Scientist: The target is a bacterial peptidase M15A C-terminal domain-containing protein, and the binder is an antibody Fv.

Target: MILKEGVRTLGVSRELIIAFIIVNEVFRYFDYQFVVTSITDSKHSYKSLHYSGNAFDLRTRHIKDSKIIETIVNVIKERLGKDYDVVLEPDHIHIEYQPVF

Starting design: VH: QVQLLESGAELARPGASVKLSCKASGYTFTSSRNQWVRQRPGQGLEWIGAIYMDSGDARYSQKFKGKATLTADTSSSTASMQLSSLASEDSAVYYCARRDHVNVYWGQGTSVTVSS VL: DIQMTQSPSSLSASLGGKVTITCKANQDIINLLAWYQHKPGKGPRLLIYYHNYLQSGISSRFSGSGSGRDYSFSISNLEPEDAATYYCLQDDYDLSTFGGGTKLEIK

Backbone model:
Amino acid sequence: MILKEGVRTLGVSRELIIAFIIVNEVFRYFDYQFVVTSITDSKHSYKSLHYSGNAFDLRTRHIKDSKIIETIVNVIKERLGKDYDVVLEPDHIHIEYQPVF
Amino acid sequence: QVQLLESGAELARPGASVKLSCKASGYTFTSSRNQWVRQRPGQGLEWIGAIYMDSGDARYSQKFKGKATLTADTSSSTASMQLSSLASEDSAVYYCARRDHVNVYWGQGTSVTVSS
Amino acid sequence: DIQMTQSPSSLSASLGGKVTITCKANQDIINLLAWYQHKPGKGPRLLIYYHNYLQSGISSRFSGSGSGRDYSFSISNLEPEDAATYYCLQDDYDLSTFGGGTKLEIK
């Protein structure tokens, strides 16, 4: 796992640390660098305003095959389970801890 | 297109060492992992070990610790395996494989024959 | 090292039929499993990675399934060229382990 310059880790939840570990294993399996490009408090979305949660973005630009990106997204969703939102964006994957009570 | 060229057949005496090589072409400089596998006559495939080409970090199955030594030369894109203290049970076909993400490329196999 | 128990060791099936091969790990391998075809005089050929993803250029007649410790591999609409030995591989970034193999004969 590589943190892009300027990425802060202060206040990262246990659930986000678990996500880092799992996502790192997925990226090691696919032989791509796992690069965290931002770590954000998930309070910006309406749903996130009601829960204490964290989010992060990871880089996809170094992965040229869009089918492989799609496969990685599906594997991450399967491994993290229903308490995490995994969203593919044009140049990154957004992952957010969104527990369902 | 990635192609792997393995070194030629080896004939060795018991107790000797041999060094097998596996050279890739068509690779861009990215992370990759080179694996070694053998098949003894009438037996299944056995995983020997792997090396990360960039770091030179190597992993060995327990059976091959002390038998196999893996090295990598990133400038020539060549992975090598030295087999030491050869015995008759080391007579086999040895395959190298280079993993480029989900794509795995296999060499043609190198025959090693250990005879007295 | 993880141990993989592959069954059966050999089987025979008719053209156009379907076969299923199983692998059982001695611990949870979290879907880190590949399926290989091996024919004499050739290098192994990757068919399926991450337990059920079909490799590019491989026929959809091949399929994988399973989770945890228990995994299955199937070939449908058997063709003469499917005669080979098939292996599961616990396919990890650290260590890997082959199953014992299944020799498939086509009748």
């Amino acid at each position: 796992m590589i943190l892009k310059e300027g990425v802060r880790t202060l206040g990262v939840s246990r659930e986000l640390i678990i996500a880092f570990i799992i996502v790192n294993e997925v990226f090691r399996y696919f032989d791509y660098q796992f690069v965290v490009t931002s770590i954000t408090d998930s309070k910006h979305s309406y749903k996130s305003l009601h829960y204490s949660g964290n989010a992060f973005d990871l880089r996809t630009r170094h992965i040229k095959d869009s089918k492989i990106i799609e496969t990685i997204v599906n594997v991450i969703k399967e491994r993290l389970g229903k308490d995490y939102d995994v969203v593919l964006e044009p140049d990154h994957i957004h992952i957010e801890y969104q527990p369902v009570f | 297109q990635v192609q792997l060229l393995e070194s030629g057949a080896e004939l060795a005496r018991p107790g000797a060492s041999v060094k097998l090589s596996c050279k890739a072409s068509g690779y861009t400089f990215t992370s990759s992992r080179n694996q070694w596998v053998r098949q003894r006559p009438g037996q299944g495939l056995e995983w020997i070990g792997a090396i990360y080409m960039d770091s030179g970090d190597a992993r060995y199955s327990q059976k091959f610790k002390g038998k196999a030594t893996l090295t990598a030369d990133t400038s020539s894109s060549t992975a090598s395996m030295q087999l030491s203290s050869l015995a008759s049970e080391d007579s086999a076909v040895y395959y190298c494989a280079r993993r480029d993400h989900v794509n795995v490329y296999w060499g043609q196999g190198t025959s090693v024959t250990v005879s007295s | 090292d993880i141990q993989m128990t592959q069954s059966p060791s050999s089987l025979s099936a008719s053209l156009g039929g379907k076969v299923t091969i199983t692998c059982k790990a001695n611990q949870d391998i979290i879907n880190l499993l590949a399926w290989y075809q091996h024919k004499p005089g050739k290098g192994p050929r990757l068919l399926i990675y991450y337990h059920n993803y079909l490799q590019s250029g491989i026929s959809s007649r091949f399929s994988g399934s399973g989770s945890g410790r228990d995994y299955s591999f199937s070939i449908s609409n058997l063709e003469p060229e499917d005669a080979a030995t098939y292996y599961c591989l616990q396919d990890d970034y650290d260590l890997s382990t082959f199953g014992g193999g299944t020799k498939l004969e086509i009748k």

How does it sit?

Colleague: On a mostly helical patch. Numbering is sequential along each chain, and residues without HC (heavy) or LC (light) are the target's. Tyr29 lies against HC Arg99, LC Leu32 and LC Tyr50, and hydrogen-bonds to LC Asp91. HC His101 bonds to the backbone of Phe30 and Asp31. All structures and outcomes here come from computation, not an assay.

Scientist: What does LC Y53F do in CDR-L2?

Colleague: It ranks far lower. LC Tyr53 rests on Thr71 and Val75, and without its hydroxyl the complex cannot be placed reliably. Those contacts don't explain so large a loss.

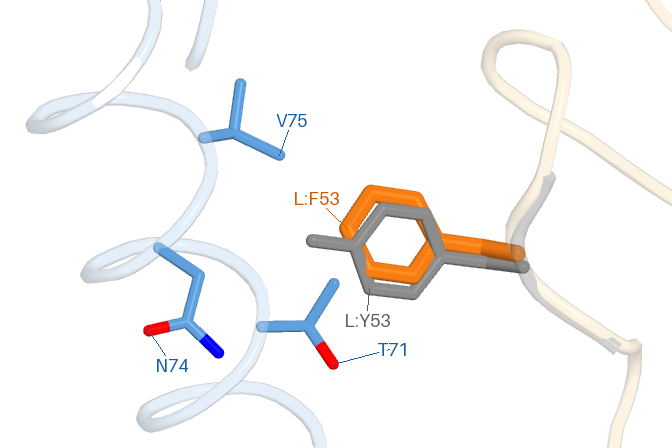
LC Y53F overlaid on the earlier pose near Thr71, Asn74 and Val75, with the old side chain gray, the new orange and target residues blue. Only one of the repeated predictions is pictured each time, with dashes for its possible hydrogen bonds; the description keeps to bonds found in a majority of the models.

Scientist: And LC Y53L+D91N+Y93H, across CDR-L2 and CDR-L3?

Colleague: That is a poorer predicted binder. LC Leu53 only grazes Val75, LC Asn91 touches Tyr29 without the hydrogen bond, and LC His93 largely leaves Arg28. Any of these could contribute.

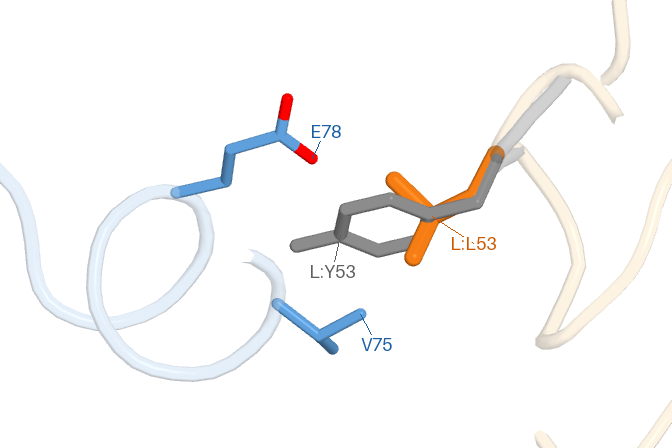
LC Y53L near Val75 and Glu78, with the old binder overlaid on the new pose.

Scientist: How about HC S31G with LC Y50W+D91N?

Colleague: This variant scores far below the parent sequence and has no dependable pose. HC Ser31, in CDR-H1, only brushes Asp31, but both LC changes alter partners of Tyr29, a plausible cause.

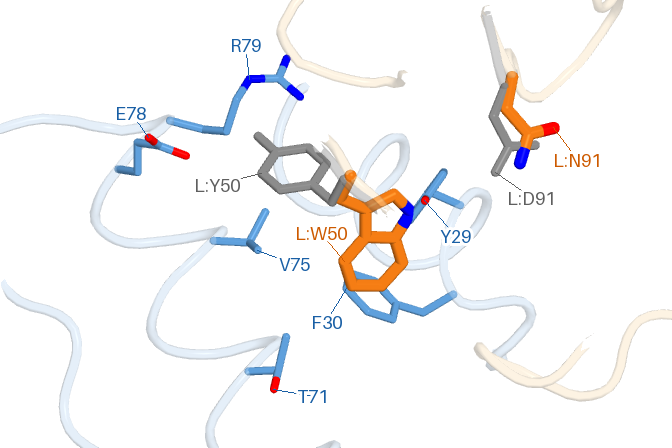
LC Y50W+D91N overlaid on the earlier pose near Tyr29, Phe30 and Val75.

Scientist: What about HC S31N+Y52E+H101L, one in each heavy-chain CDR?

Colleague: It is predicted to be very damaging, leaving the pose uncertain. Leucine's side chain cannot hydrogen-bond as histidine's can, and glutamate adds negative charge near Asp31. Neither explanation is isolated.

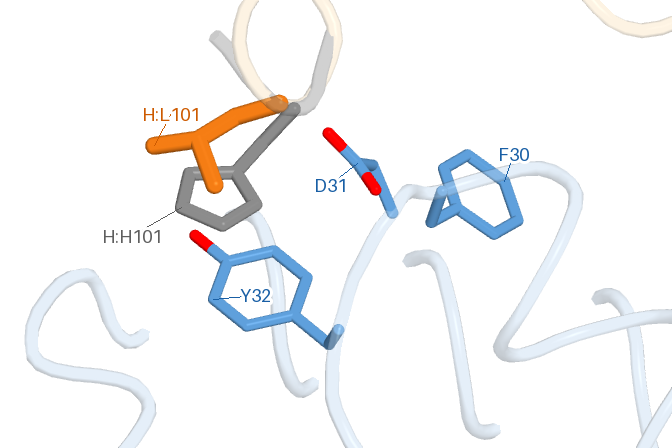
HC H101L near Phe30, Asp31 and Tyr32.

Scientist: And HC Y52E with LC N31K+Y50W?

Colleague: Expect a weaker binder. LC Lys31, in CDR-L1, gains a salt bridge to Glu78. LC Trp50 keeps the backbone bond to Tyr29 and spreads onto Phe30 and Arg79, while HC Glu52 drifts from Asp31. The added contacts don't account for the decline.

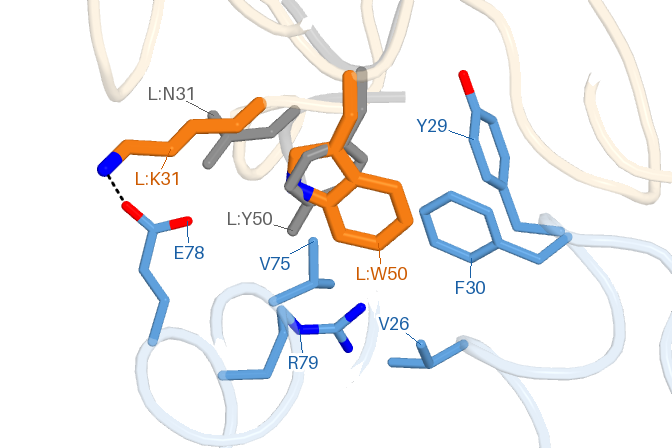
LC Y50W+N31K near Tyr29, Phe30, Val75, Glu78 and Arg79.

Scientist: How does LC Y93E fare?

Colleague: It ranks lower. Glutamate still lies against Arg28 and adds a salt bridge, but HC Asp100 now sits near Asp31. That repulsion may offset the gain.

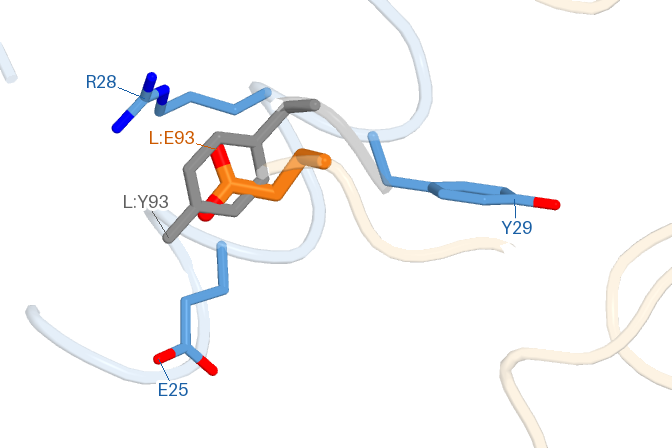
LC Y93E near Glu25, Arg28 and Tyr29.

Scientist: And LC I30L+Y49F+Y93W, in CDR-L1, the framework and CDR-L3?

Colleague: Together they are predicted to be tolerated, without gain. LC Phe49 settles onto Phe30 and Thr71, LC Trp93 covers Glu25 as well as Arg28, and LC Leu30 stays peripheral. Losing LC Asp91's bond to Tyr29 may cancel the extra packing.

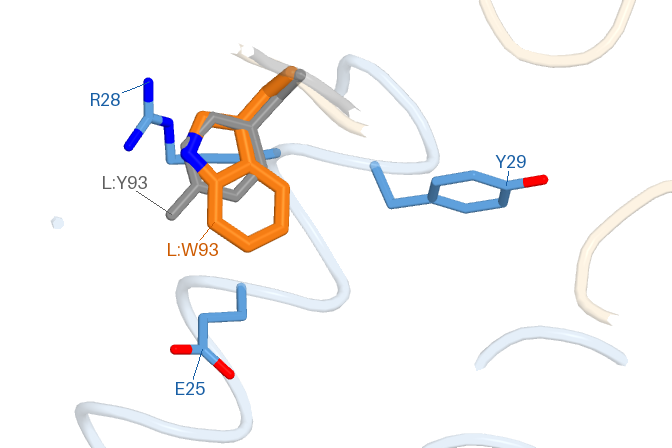
LC Y93W near Glu25, Arg28 and Tyr29.

Scientist: What does LC L32K do in CDR-L1?

Colleague: It is predicted to be advantageous and becomes the parent sequence. Lysine lies against Tyr29 as leucine does, while its charged tip pairs with Glu25. That double role probably explains the gain, although HC Arg99 stops packing against Tyr29.

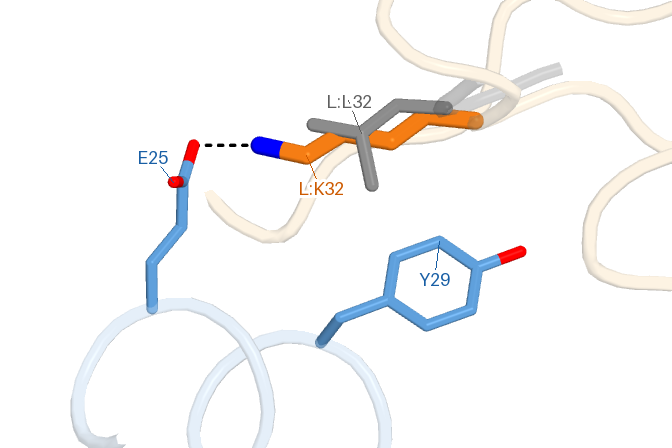
LC L32K near Glu25 and Tyr29.

Scientist: And HC S31N alone?

Colleague: It ranks about level, so serine stays. In this parent sequence HC Ser31 hydrogen-bonds to Asp31, and asparagine bonds to its backbone instead. A new bridge from HC Arg99 to Asp31 brings no net benefit.

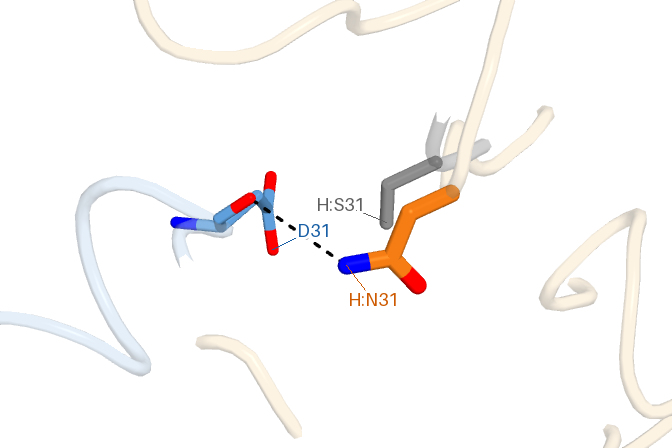
HC S31N near Asp31.

Scientist: What about LC H51Y in CDR-L2?

Colleague: It scores alongside the parent sequence and is not kept. Histidine has no lasting contact, whereas tyrosine leans on Glu78 and hydrogen-bonds to it, apparently adding little here.

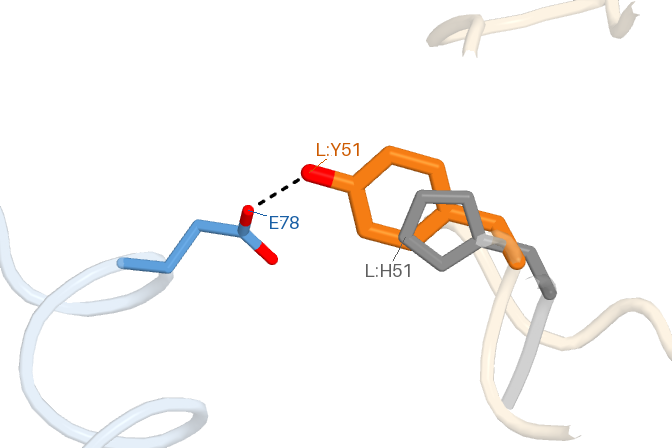
LC H51Y near Glu78.

Scientist: And LC N52K+Y93R+L95G, in CDR-L2 and CDR-L3?

Colleague: That is expected to be a stronger binder, and all three carry forward. LC Lys52 bridges to Glu78, which asparagine doesn't reach. LC Arg93 stays against Arg28 despite their like charges and bridges to Asp31. LC position 95 remains clear of the target. Charge pairing may drive the gain, but no change is isolated.

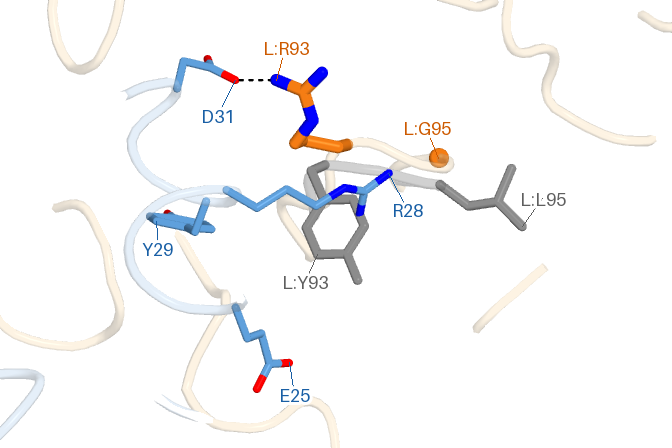
LC Y93R+L95G near Glu25, Arg28, Tyr29 and Asp31.

Scientist: How about HC Y52F with LC H51Y+S96N?

Colleague: This variant ranks higher and becomes the parent sequence. LC Tyr51 again bonds to Glu78, HC Phe52 now just brushes Asp31, and LC position 96, in CDR-L3, stays out of contact. LC H51Y alone is neutral in the earlier background, so its companions or the new background may matter.

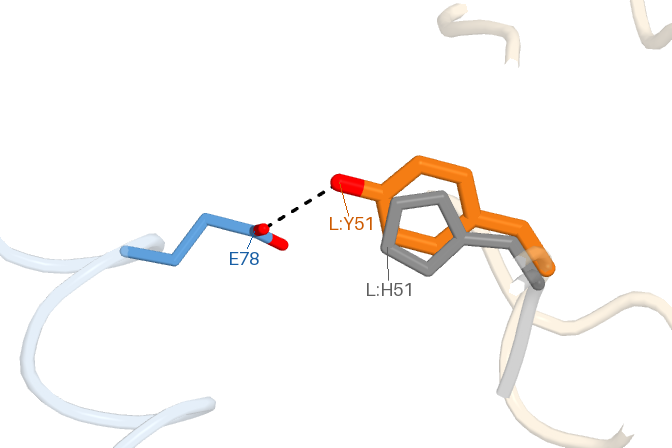
LC H51Y near Glu78.

Scientist: What does HC V102K do in CDR-H3?

Colleague: It is a poorer predicted binder. Lysine trades valine's contact with Phe30 for Ile68, and LC Lys32 loses its bridge to Glu25. A compact nonpolar side chain seems to suit this greasy spot better.

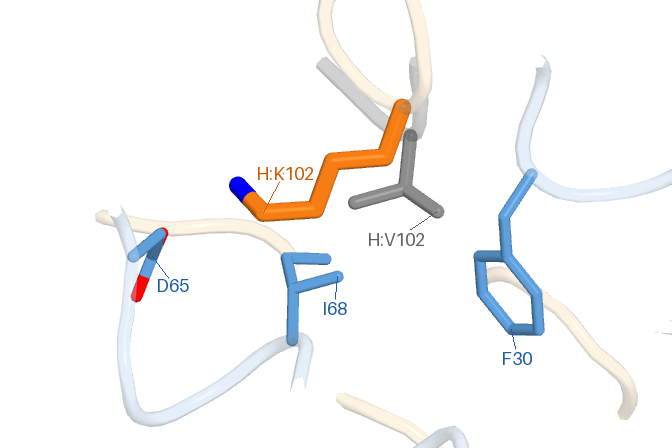
HC V102K near Phe30, Asp65 and Ile68.

Scientist: And HC F29S+A58T with LC I30T?

Colleague: The ranking holds steady, and they are not kept. The HC positions, in CDR-H1 and CDR-H2, lie off the interface. LC Thr30 loosens isoleucine's contact with Arg79, which appears dispensable.

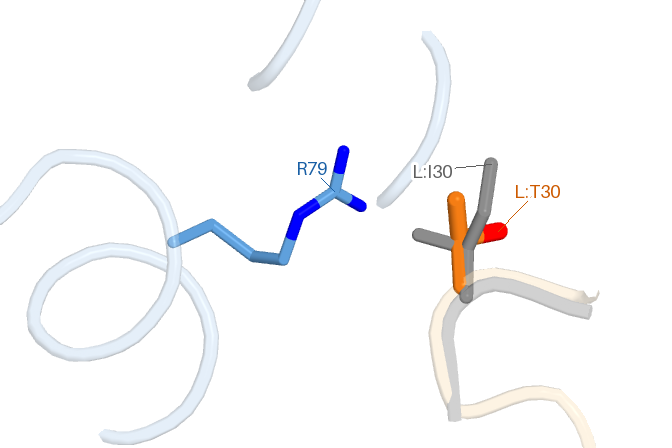
LC I30T near Arg79.

Scientist: What about LC N31G+Y53I+D91R?

Colleague: It scores far below the parent sequence. LC Gly31 loses a faint contact with Glu78, LC Ile53 only skims Thr71 and Val75, and LC Arg91 gives up the bond and most packing with Tyr29. The latter two are the likelier causes.

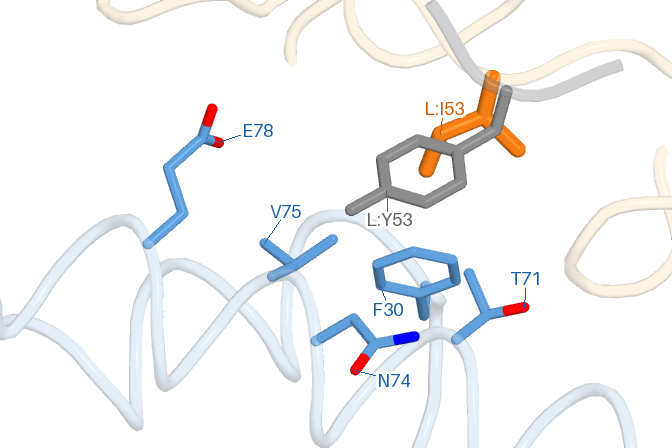
LC Y53I near Thr71, Asn74 and Val75.

Scientist: And HC N103T in CDR-H3?

Colleague: It is predicted to be tolerated, with no gain, so asparagine stays. Neither side chain holds a contact with the target.

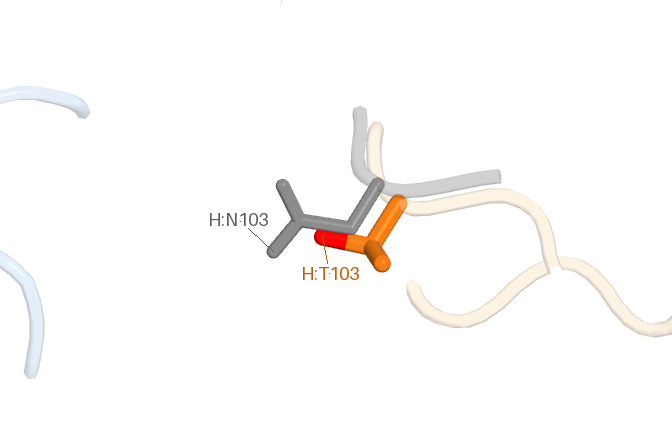
HC N103T, with no target residue close enough to draw.

Scientist: How does LC D91Y fare?

Colleague: It is expected to be a much weaker binder. Tyrosine still touches Tyr29 but loses aspartate's hydrogen bond. An earlier variant loses that bond and stays level, so the added bulk or missing charge probably matters too.

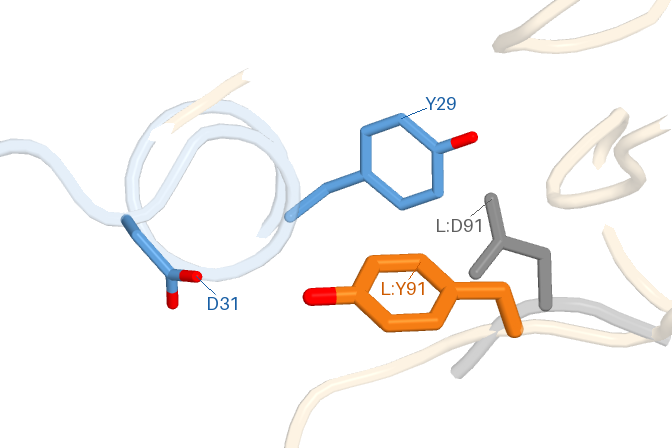
LC D91Y near Tyr29 and Asp31.

Scientist: Which design comes out best?

Colleague: The one with HC Y52F and LC L32K+H51Y+N52K+Y93R+L95G+S96N. It ranks far above the start, with a confidently predicted interface.

Final design: VH: QVQLLESGAELARPGASVKLSCKASGYTFTSSRNQWVRQRPGQGLEWIGAIFMDSGDARYSQKFKGKATLTADTSSSTASMQLSSLASEDSAVYYCARRDHVNVYWGQGTSVTVSS VL: DIQMTQSPSSLSASLGGKVTITCKANQDIINKLAWYQHKPGKGPRLLIYYYKYLQSGISSRFSGSGSGRDYSFSISNLEPEDAATYYCLQDDRDGNTFGGGTKLEIK

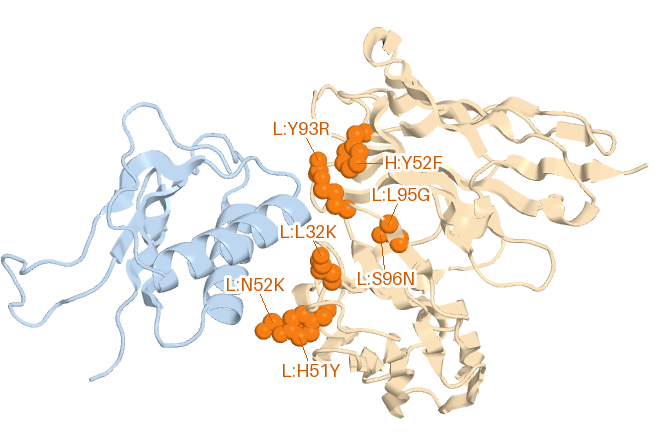
The whole final complex, with the target pale blue, the binder pale orange and side chains that differ from the start as orange spheres.

Scientist: What does this target want from a binder?

Colleague: The predictions favor enclosing Tyr29 with LC Tyr50, LC Asp91 and LC Lys32, and covering Thr71 and Val75 with LC Tyr53. HC His101 holds the backbone at Phe30 and Asp31, beside a small nonpolar residue at HC 102. Around that core they favor positive side chains facing acids: LC Lys32 at Glu25 and, with less direct evidence, LC Lys52 at Glu78 and LC Arg93 at Asp31. LC Tyr51 adds a hydrogen bond to Glu78.

Avoid replacing LC Tyr53 or LC Asp91, since every variant doing so ranks lower. The predictions also disfavor lysine at HC 102, glutamate at LC 93 and the combinations containing LC Trp50 or HC Glu52. A new salt bridge alone does not guarantee a better predicted binder.